# Substitutions in a nanobody against a bacterial SEL1-like repeat protein

The target was a bacterial SEL1-like repeat protein: MRTSIVVISCVLLSANAALAQDCKDGLAAYATEDYPKAVTIFQPLAAKGDDCAQYQLGEMYMQGKGVPQDKARALELFKKAAAQGNQKAKLMAGFLERK

The starting nanobody, numbered sequentially rather than by an antibody scheme: QVKLEESGGGLVQAGRSLRLSCAASEHNFSNYHAGWFRQAPGKERESVAVILSSGGLTSYADSVKGRFTISRDNAKKTLYLQMNSLKPEDTAVYYCAALDRLGSYDVSWGQGTQVTVSS

This is the structural model for those sequences.
Amino acid sequence: MRTSIVVISCVLLSANAALAQDCKDGLAAYATEDYPKAVTIFQPLAAKGDDCAQYQLGEMYMQGKGVPQDKARALELFKKAAAQGNQKAKLMAGFLERK
Amino acid sequence: QVKLEESGGGLVQAGRSLRLSCAASEHNFSNYHAGWFRQAPGKERESVAVILSSGGLTSYADSVKGRFTISRDNAKKTLYLQMNSLKPEDTAVYYCAALDRLGSYDVSWGQGTQVTVSS
Repeated sequence: MRTSIVVISCVLLSANAALAQDCKDGLAAYATEDYPKAVTIFQPLAAKGDDCAQYQLGEMYMQGKGVPQDKARALELFKKAAAQGNQKAKLMAGFLERK
Repeated sequence: QVKLEESGGGLVQAGRSLRLSCAASEHNFSNYHAGWFRQAPGKERESVAVILSSGGLTSYADSVKGRFTISRDNAKKTLYLQMNSLKPEDTAVYYCAALDRLGSYDVSWGQGTQVTVSS
């Protein structure tokens, strides 16, 4: 089945990258403006509850870097990171809620 | 980690104005979102105003909208808060804060400057 093979390959590749990497790896990609790579690193970390990655991915959605701009998605990510005590995310969630 | 130093606080009569300044120590201040926060005795620290690193987008607490203006000068690495039409309710210690978007540090805080508004 064509679709299953493609999905499995993408999932396996993403899972391997996530297991080998942390938030600092995503930040390094971001610093070189490799936004697609930064998203690839931050997405699985954010899904696992990494508050640093949730904050950084939220910034990327807010600004539309490596992903289409989505302030609602950014706010959701900032709230998740803020719930874990991430002070930067708490400030950014407040900023987006106030307009 | 950026070091922040506030100035411009003091005792002022209600209805008057003050301008707070916050000097930042880092060359990369333009990468920071920045803000002013305040804390009255026995109360939680509250956000007063925030300005994004680009300098174009701002957010204000409802209690200060129309009276306070946040601004930044990235070339001088300085954050400002213009406080007009001051009220006794504005009495607090005012802190500047810098949010390092790209760094590993959470939020950097200044030492605070006292603002006291008398009737």

All structures and binding effects here are model predictions, and experiments might show something different.

## Candidate 1

The substitutions p.Asp100Trp + p.Val107Gln changed the nanobody's CDR3, where Asp100 made a backbone hydrogen bond to target Lys88 and Val107 rested on target Leu91. Here the pair was predicted to lower binding. No reliable pose emerged. Either the bulky indole or the loss of a nonpolar contact could have been responsible.

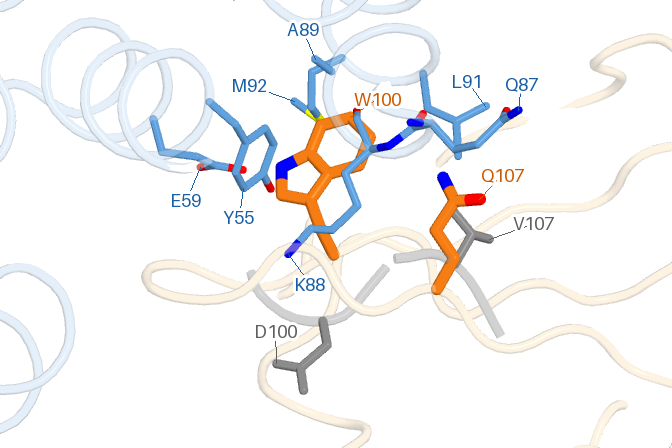
Substitutions p.Asp100Trp + p.Val107Gln laid onto the baseline pose, with old side chains gray, new ones orange and target residues, including Lys88 and Leu91, blue. In every panel, a dashed line is a polar contact in that particular model; the text follows the consensus of the predictions, so the two can differ.

## Candidate 2

In CDR2, p.Leu52Arg replaced a leucine lying against target Phe95. Scoring suggested poorer binding. The complex could not be placed with confidence, perhaps because a long, charged side chain suited this nonpolar patch badly.

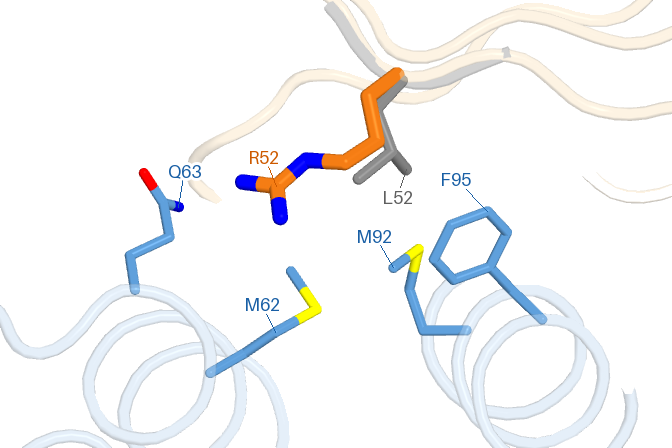
Substitution p.Leu52Arg overlaid on the baseline pose, near target Met62, Met92 and Phe95.

## Candidate 3

With p.Ser59Val + p.Val107Arg, the nanobody changed a CDR2 serine touching target Phe95 and the valine on target Leu91. If tested, this candidate should come out behind the baseline. Its pose was uncertain. Arginine may have been unwelcome beside a leucine, but the valine's effect could not be separated.

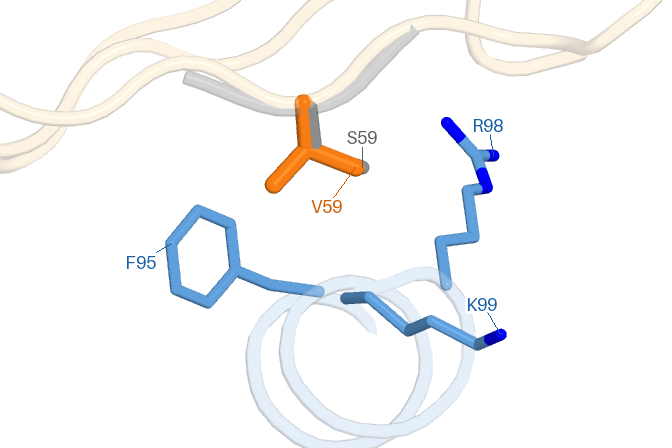
Substitution p.Ser59Val overlaid on the baseline pose, near target Phe95, Arg98 and Lys99.

## Candidate 4

The CDR3 substitution p.Leu99Gln replaced a leucine nestled against target Lys88, Leu91 and Met92. Here the prediction was weaker binding. No dependable pose was found. That helical surface, including the lysine's hydrocarbon stem, probably needed a nonpolar partner.

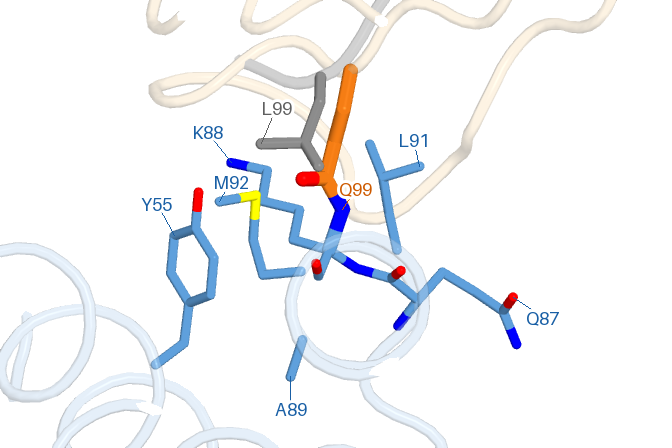
Substitution p.Leu99Gln with target Lys88, Leu91 and Met92.

## Candidate 5

Next, p.Leu99Asn put a shorter amide in place of the same leucine. Scoring pointed to poorer binding, again without a trustworthy pose. Asparagine resembles leucine in shape, so polarity was the likelier problem.

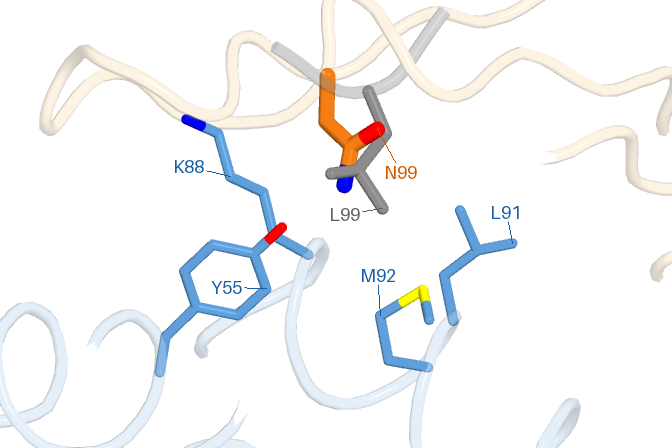
Substitution p.Leu99Asn with target Tyr55, Lys88, Leu91 and Met92.

## Candidate 6

The pair p.Leu99Asp + p.Asp106Gln altered that leucine along with a CDR3 aspartate touching target Gln87. In a test, it would be expected to trail the baseline. The binding mode was unresolved. Burying a carboxylate is costly even near a lysine, although Gln106 may also have contributed.

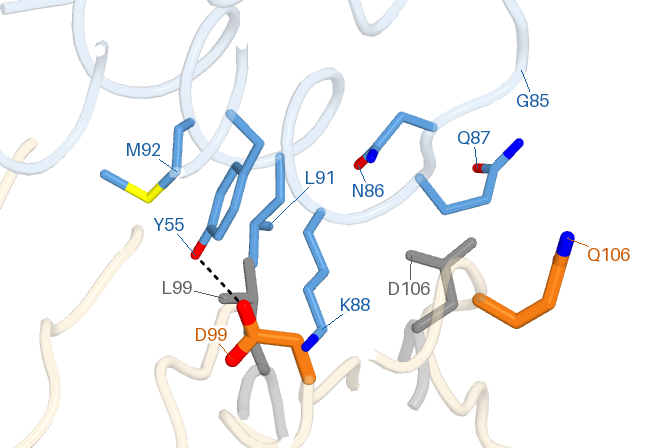
Substitutions p.Leu99Asp + p.Asp106Gln with target Gln87, Lys88, Leu91 and Met92.

## Candidate 7

In CDR2, p.Leu57Phe enlarged a residue that only grazed target Phe95. Here the substitution reduced predicted binding. With no credible pose, the contacts offered no explanation, but a nearby aromatic ring evidently did not guarantee useful stacking.

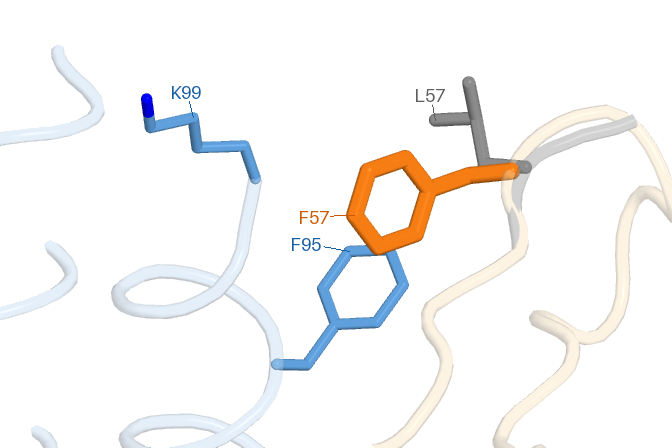
Substitution p.Leu57Phe overlaid on the baseline pose, near target Phe95 and Lys99.

## Candidate 8

The substitution p.Asp100Thr replaced the aspartate whose backbone bonded to target Lys88. Scoring suggested essentially unchanged binding. Thr100 hardly reached that lysine, and the nanobody's Gly103 also lost its backbone hydrogen bond to it. However, nanobody Ser104 formed one, and Leu52 gained contact with target Met92, plausibly compensating. Asp100 stayed in the baseline.

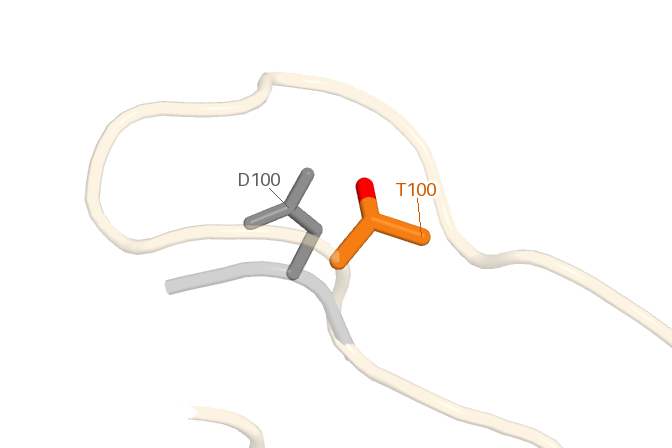
Substitution p.Asp100Thr, with no target residue close enough to draw.

## Candidate 9

With p.Leu52Gly, the nanobody lost the leucine side chain lying on target Phe95. If tested, it should fall behind the baseline. No convincing pose remained. Glycine probably left a gap and loosened the loop, and together with the arginine result this suggested a need for nonpolar packing.

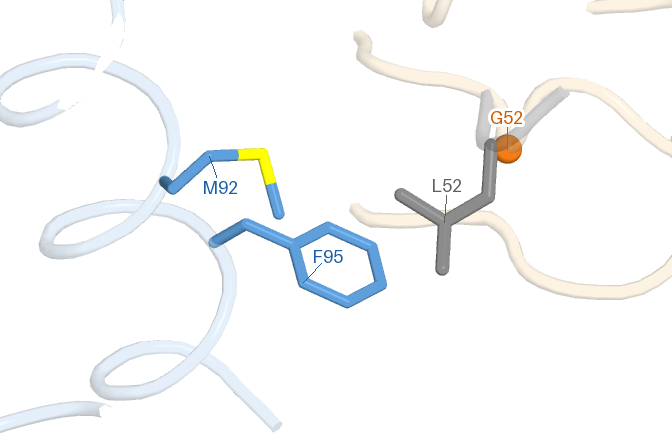
Substitution p.Leu52Gly overlaid on the baseline pose, near target Met92 and Phe95.

## Candidate 10

In CDR3, p.Tyr105Glu replaced a tyrosine that merely brushed target Lys88. Here predicted binding held steady. Glutamate remained just as peripheral and formed no salt bridge, so its charge apparently added little. The substitution was not kept.

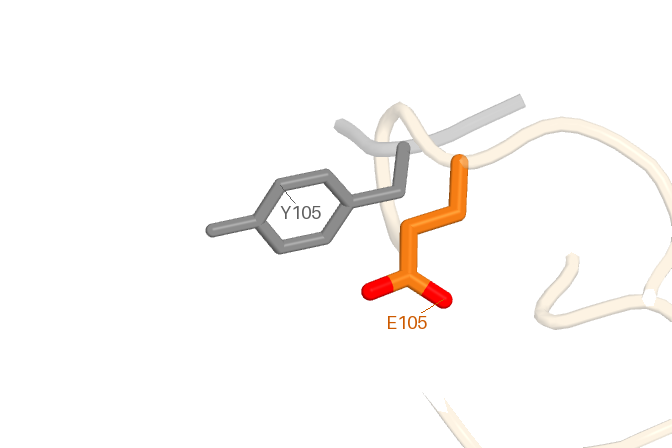
Substitution p.Tyr105Glu, with no target residue near enough to show.

## Candidate 11

The pair p.Thr58Ser + p.Leu99Met changed a CDR2 threonine at the fringe of target Phe95 and the leucine on target Lys88, Leu91 and Met92. Scoring indicated about the same binding. Ser58 skimmed target Phe95 and Lys99, while Met99 preserved the leucine's contacts and added target Tyr55. Unlike the polar replacements, methionine seemed to maintain the hydrophobic fit. The baseline remained the starting design.

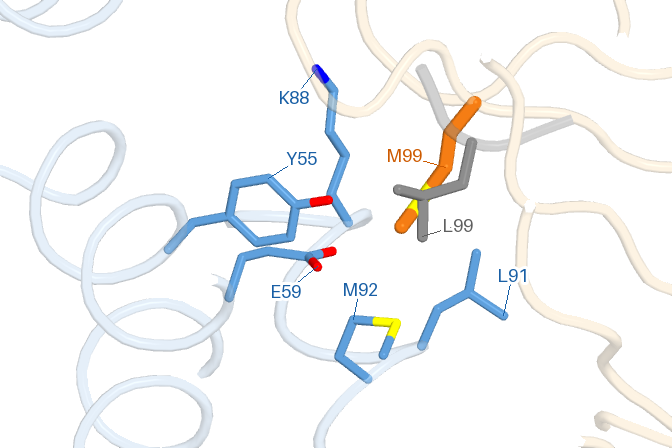
Substitution p.Leu99Met with target Tyr55, Lys88, Leu91 and Met92.

## Candidate 12

The substitutions p.Arg101Pro + p.Leu102Ile changed neighbors in CDR3. Arg101 had formed a salt bridge with target Glu59 but lay near the like charge of target Lys65, and Leu102 had leaned on target Tyr30. If tested, this candidate should come out ahead, and it became the baseline.

Pro101 sat against target Glu59 and made a backbone hydrogen bond to target Gln56. Ile102 retained the tyrosine contact, and nanobody Leu52 gained one with target Met62. Less repulsion and a stiffer loop may have outweighed the lost salt bridge, though neither substitution was tried alone.

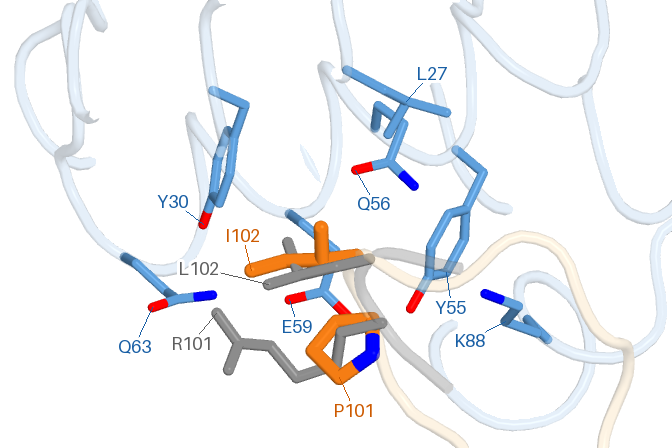
Substitutions p.Arg101Pro + p.Leu102Ile with target Tyr30, Gln56 and Glu59.

## Candidate 13

Next, p.Ile102Thr made the residue on target Tyr30 smaller and more polar. Here binding was predicted to hold steady. Threonine, also β-branched, still met the tyrosine, suggesting that this modest contact did not require a wholly nonpolar side chain. Ile102 was retained.

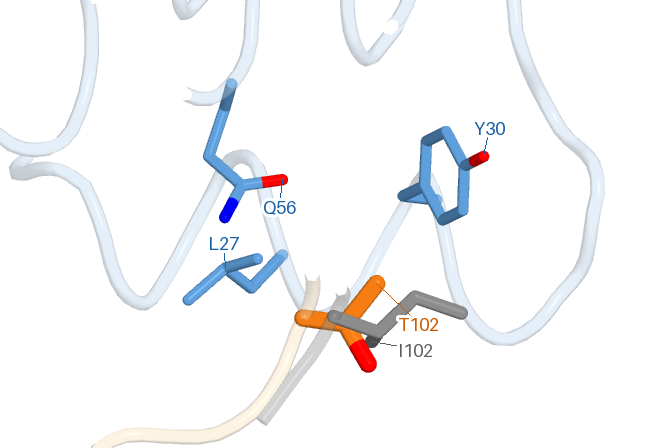
Substitution p.Ile102Thr with target Leu27, Tyr30 and Gln56.

## Candidate 14

In CDR3, p.Gly103Thr added a side chain where the backbone bonded to target Lys88. Scoring suggested little change in binding. That hydrogen bond disappeared and Thr103 only just reached target Leu27, so the bond appeared dispensable. The baseline kept its glycine.

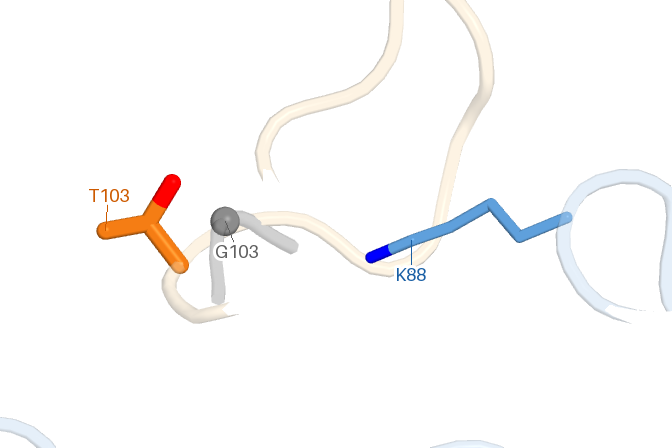
Substitution p.Gly103Thr with target Lys88.

## Candidate 15

The pair p.His33Met + p.Leu52Tyr altered CDR1 and CDR2. His33 had hydrogen-bonded to target Glu59 and touched target Met92, while Leu52 lay among target Met62, Met92 and Phe95. In a test, this candidate should finish far behind the baseline. It yielded no reliable pose. Methionine could not reproduce the histidine's bond, and tyrosine may have crowded the leucine's site, but their shares of the loss were unknown.

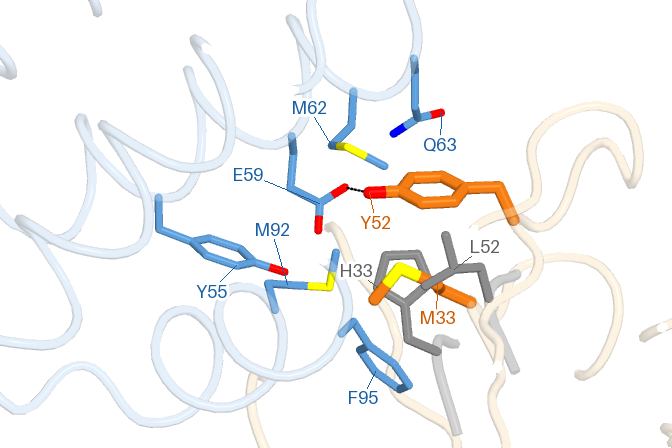
Substitutions p.His33Met + p.Leu52Tyr with target Glu59, Met62, Met92 and Phe95.

## Candidate 16

The substitution p.Ile102Phe put an aromatic ring where isoleucine touched target Tyr30. Here predicted binding rose, and this candidate became the baseline. Phe102 spread across target Leu27, Tyr30, Gln56 and Glu59. Because isoleucine and threonine had performed alike, the gain probably came from the ring's broader reach rather than hydrophobicity alone.

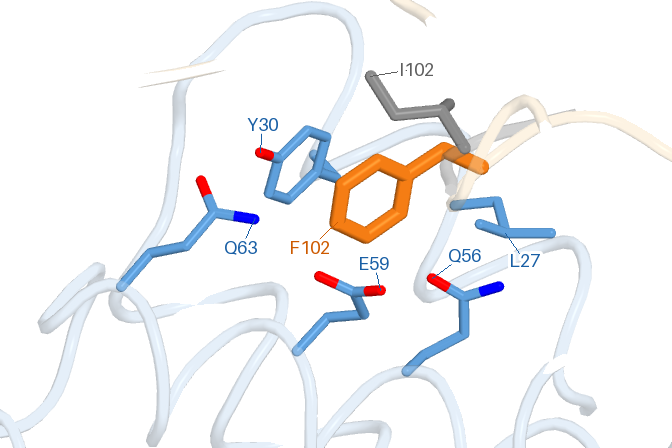
Substitution p.Ile102Phe with target Leu27, Tyr30, Gln56 and Glu59.

## Candidate 17

With p.Ser59Trp + p.Val107Phe, aromatics replaced the serine on target Phe95 and the valine now touching target Lys88 and Leu91. Scoring suggested much poorer binding. Trp59 contacted target Phe95 and Arg98, while Phe107 kept only target Leu91. These contacts did not explain so large a loss, though either ring might have disturbed the fit.

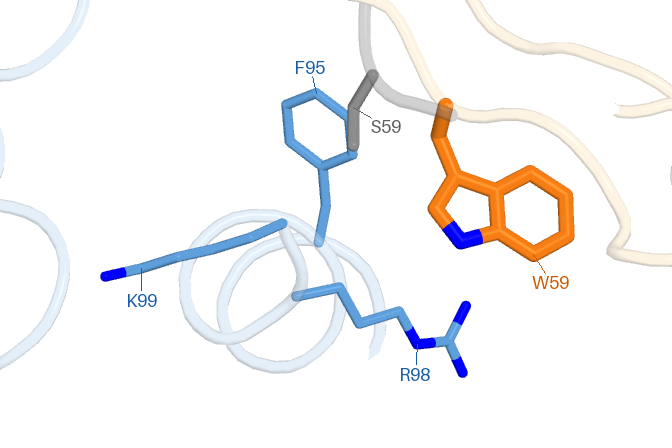
Substitution p.Ser59Trp with target Phe95, Arg98 and Lys99.

## Candidate 18

In CDR2, p.Leu57Asp introduced a negative charge where leucine scarcely met target Phe95. If tested, it should come out far ahead, and it became the baseline.

Asp57 settled against target Phe95 and formed a salt bridge with target Lys99, in a loop at the end of the sequence shown. Nanobody Thr58 gained a backbone hydrogen bond to that lysine, and nanobody Ser59 gained contacts with target Arg98 and Lys99. The charge pair probably anchored this edge, which neither leucine nor phenylalanine could do.

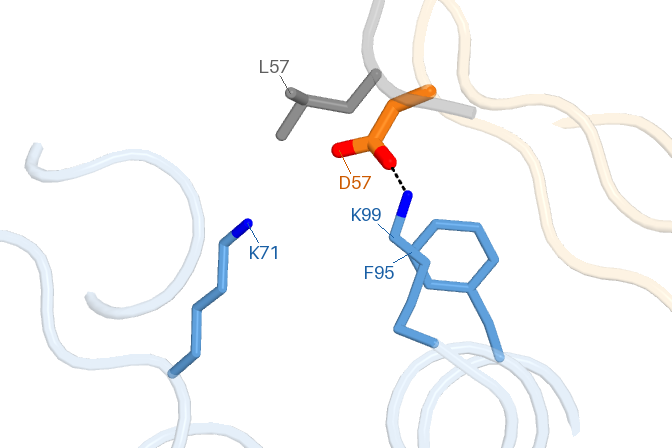
Substitution p.Leu57Asp with target Lys71, Phe95 and Lys99.

## The resulting design and what the predictions favored

The best design carried p.Leu57Asp + p.Arg101Pro + p.Leu102Phe. It had a confidently modelled interface and was predicted to bind far better than the start.

Its sequence: QVKLEESGGGLVQAGRSLRLSCAASEHNFSNYHAGWFRQAPGKERESVAVILSSGGDTSYADSVKGRFTISRDNAKKTLYLQMNSLKPEDTAVYYCAALDPFGSYDVSWGQGTQVTVSS

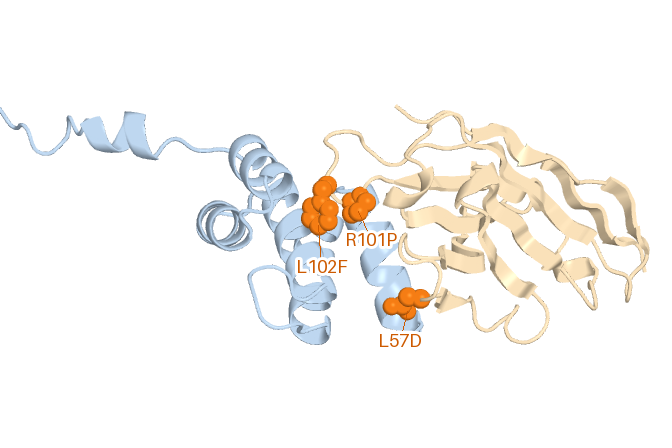
The whole final complex, with the target pale blue, the nanobody pale orange and side chains differing from the start as orange spheres.

The predictions favored nonpolar cover for the target's helical Leu91, Met92 and Phe95, supplied by nanobody Leu52 and Leu99 alongside the unvaried framework Phe37 and CDR2 Val50. Position 52 did best with leucine, and position 99 with leucine or, in a paired substitution, methionine.

Around that core, they favored aspartate at nanobody position 57 to pair with target Lys99, and a broad aromatic at 102 to cover target Leu27 and Tyr30. Nanobody Pro101 and His33 engaged target Gln56 and Glu59, respectively, through hydrogen bonds, although neither was assessed alone. Nanobody positions 100, 103 and 105 each tolerated a substitution without benefit.

The predictions argued against polar residues at nanobody position 99, arginine or glycine at 52, and phenylalanine at 57. They also counseled caution about replacing nanobody His33, Ser59 or Val107, or placing tryptophan at 100, though those losses all came from paired substitutions.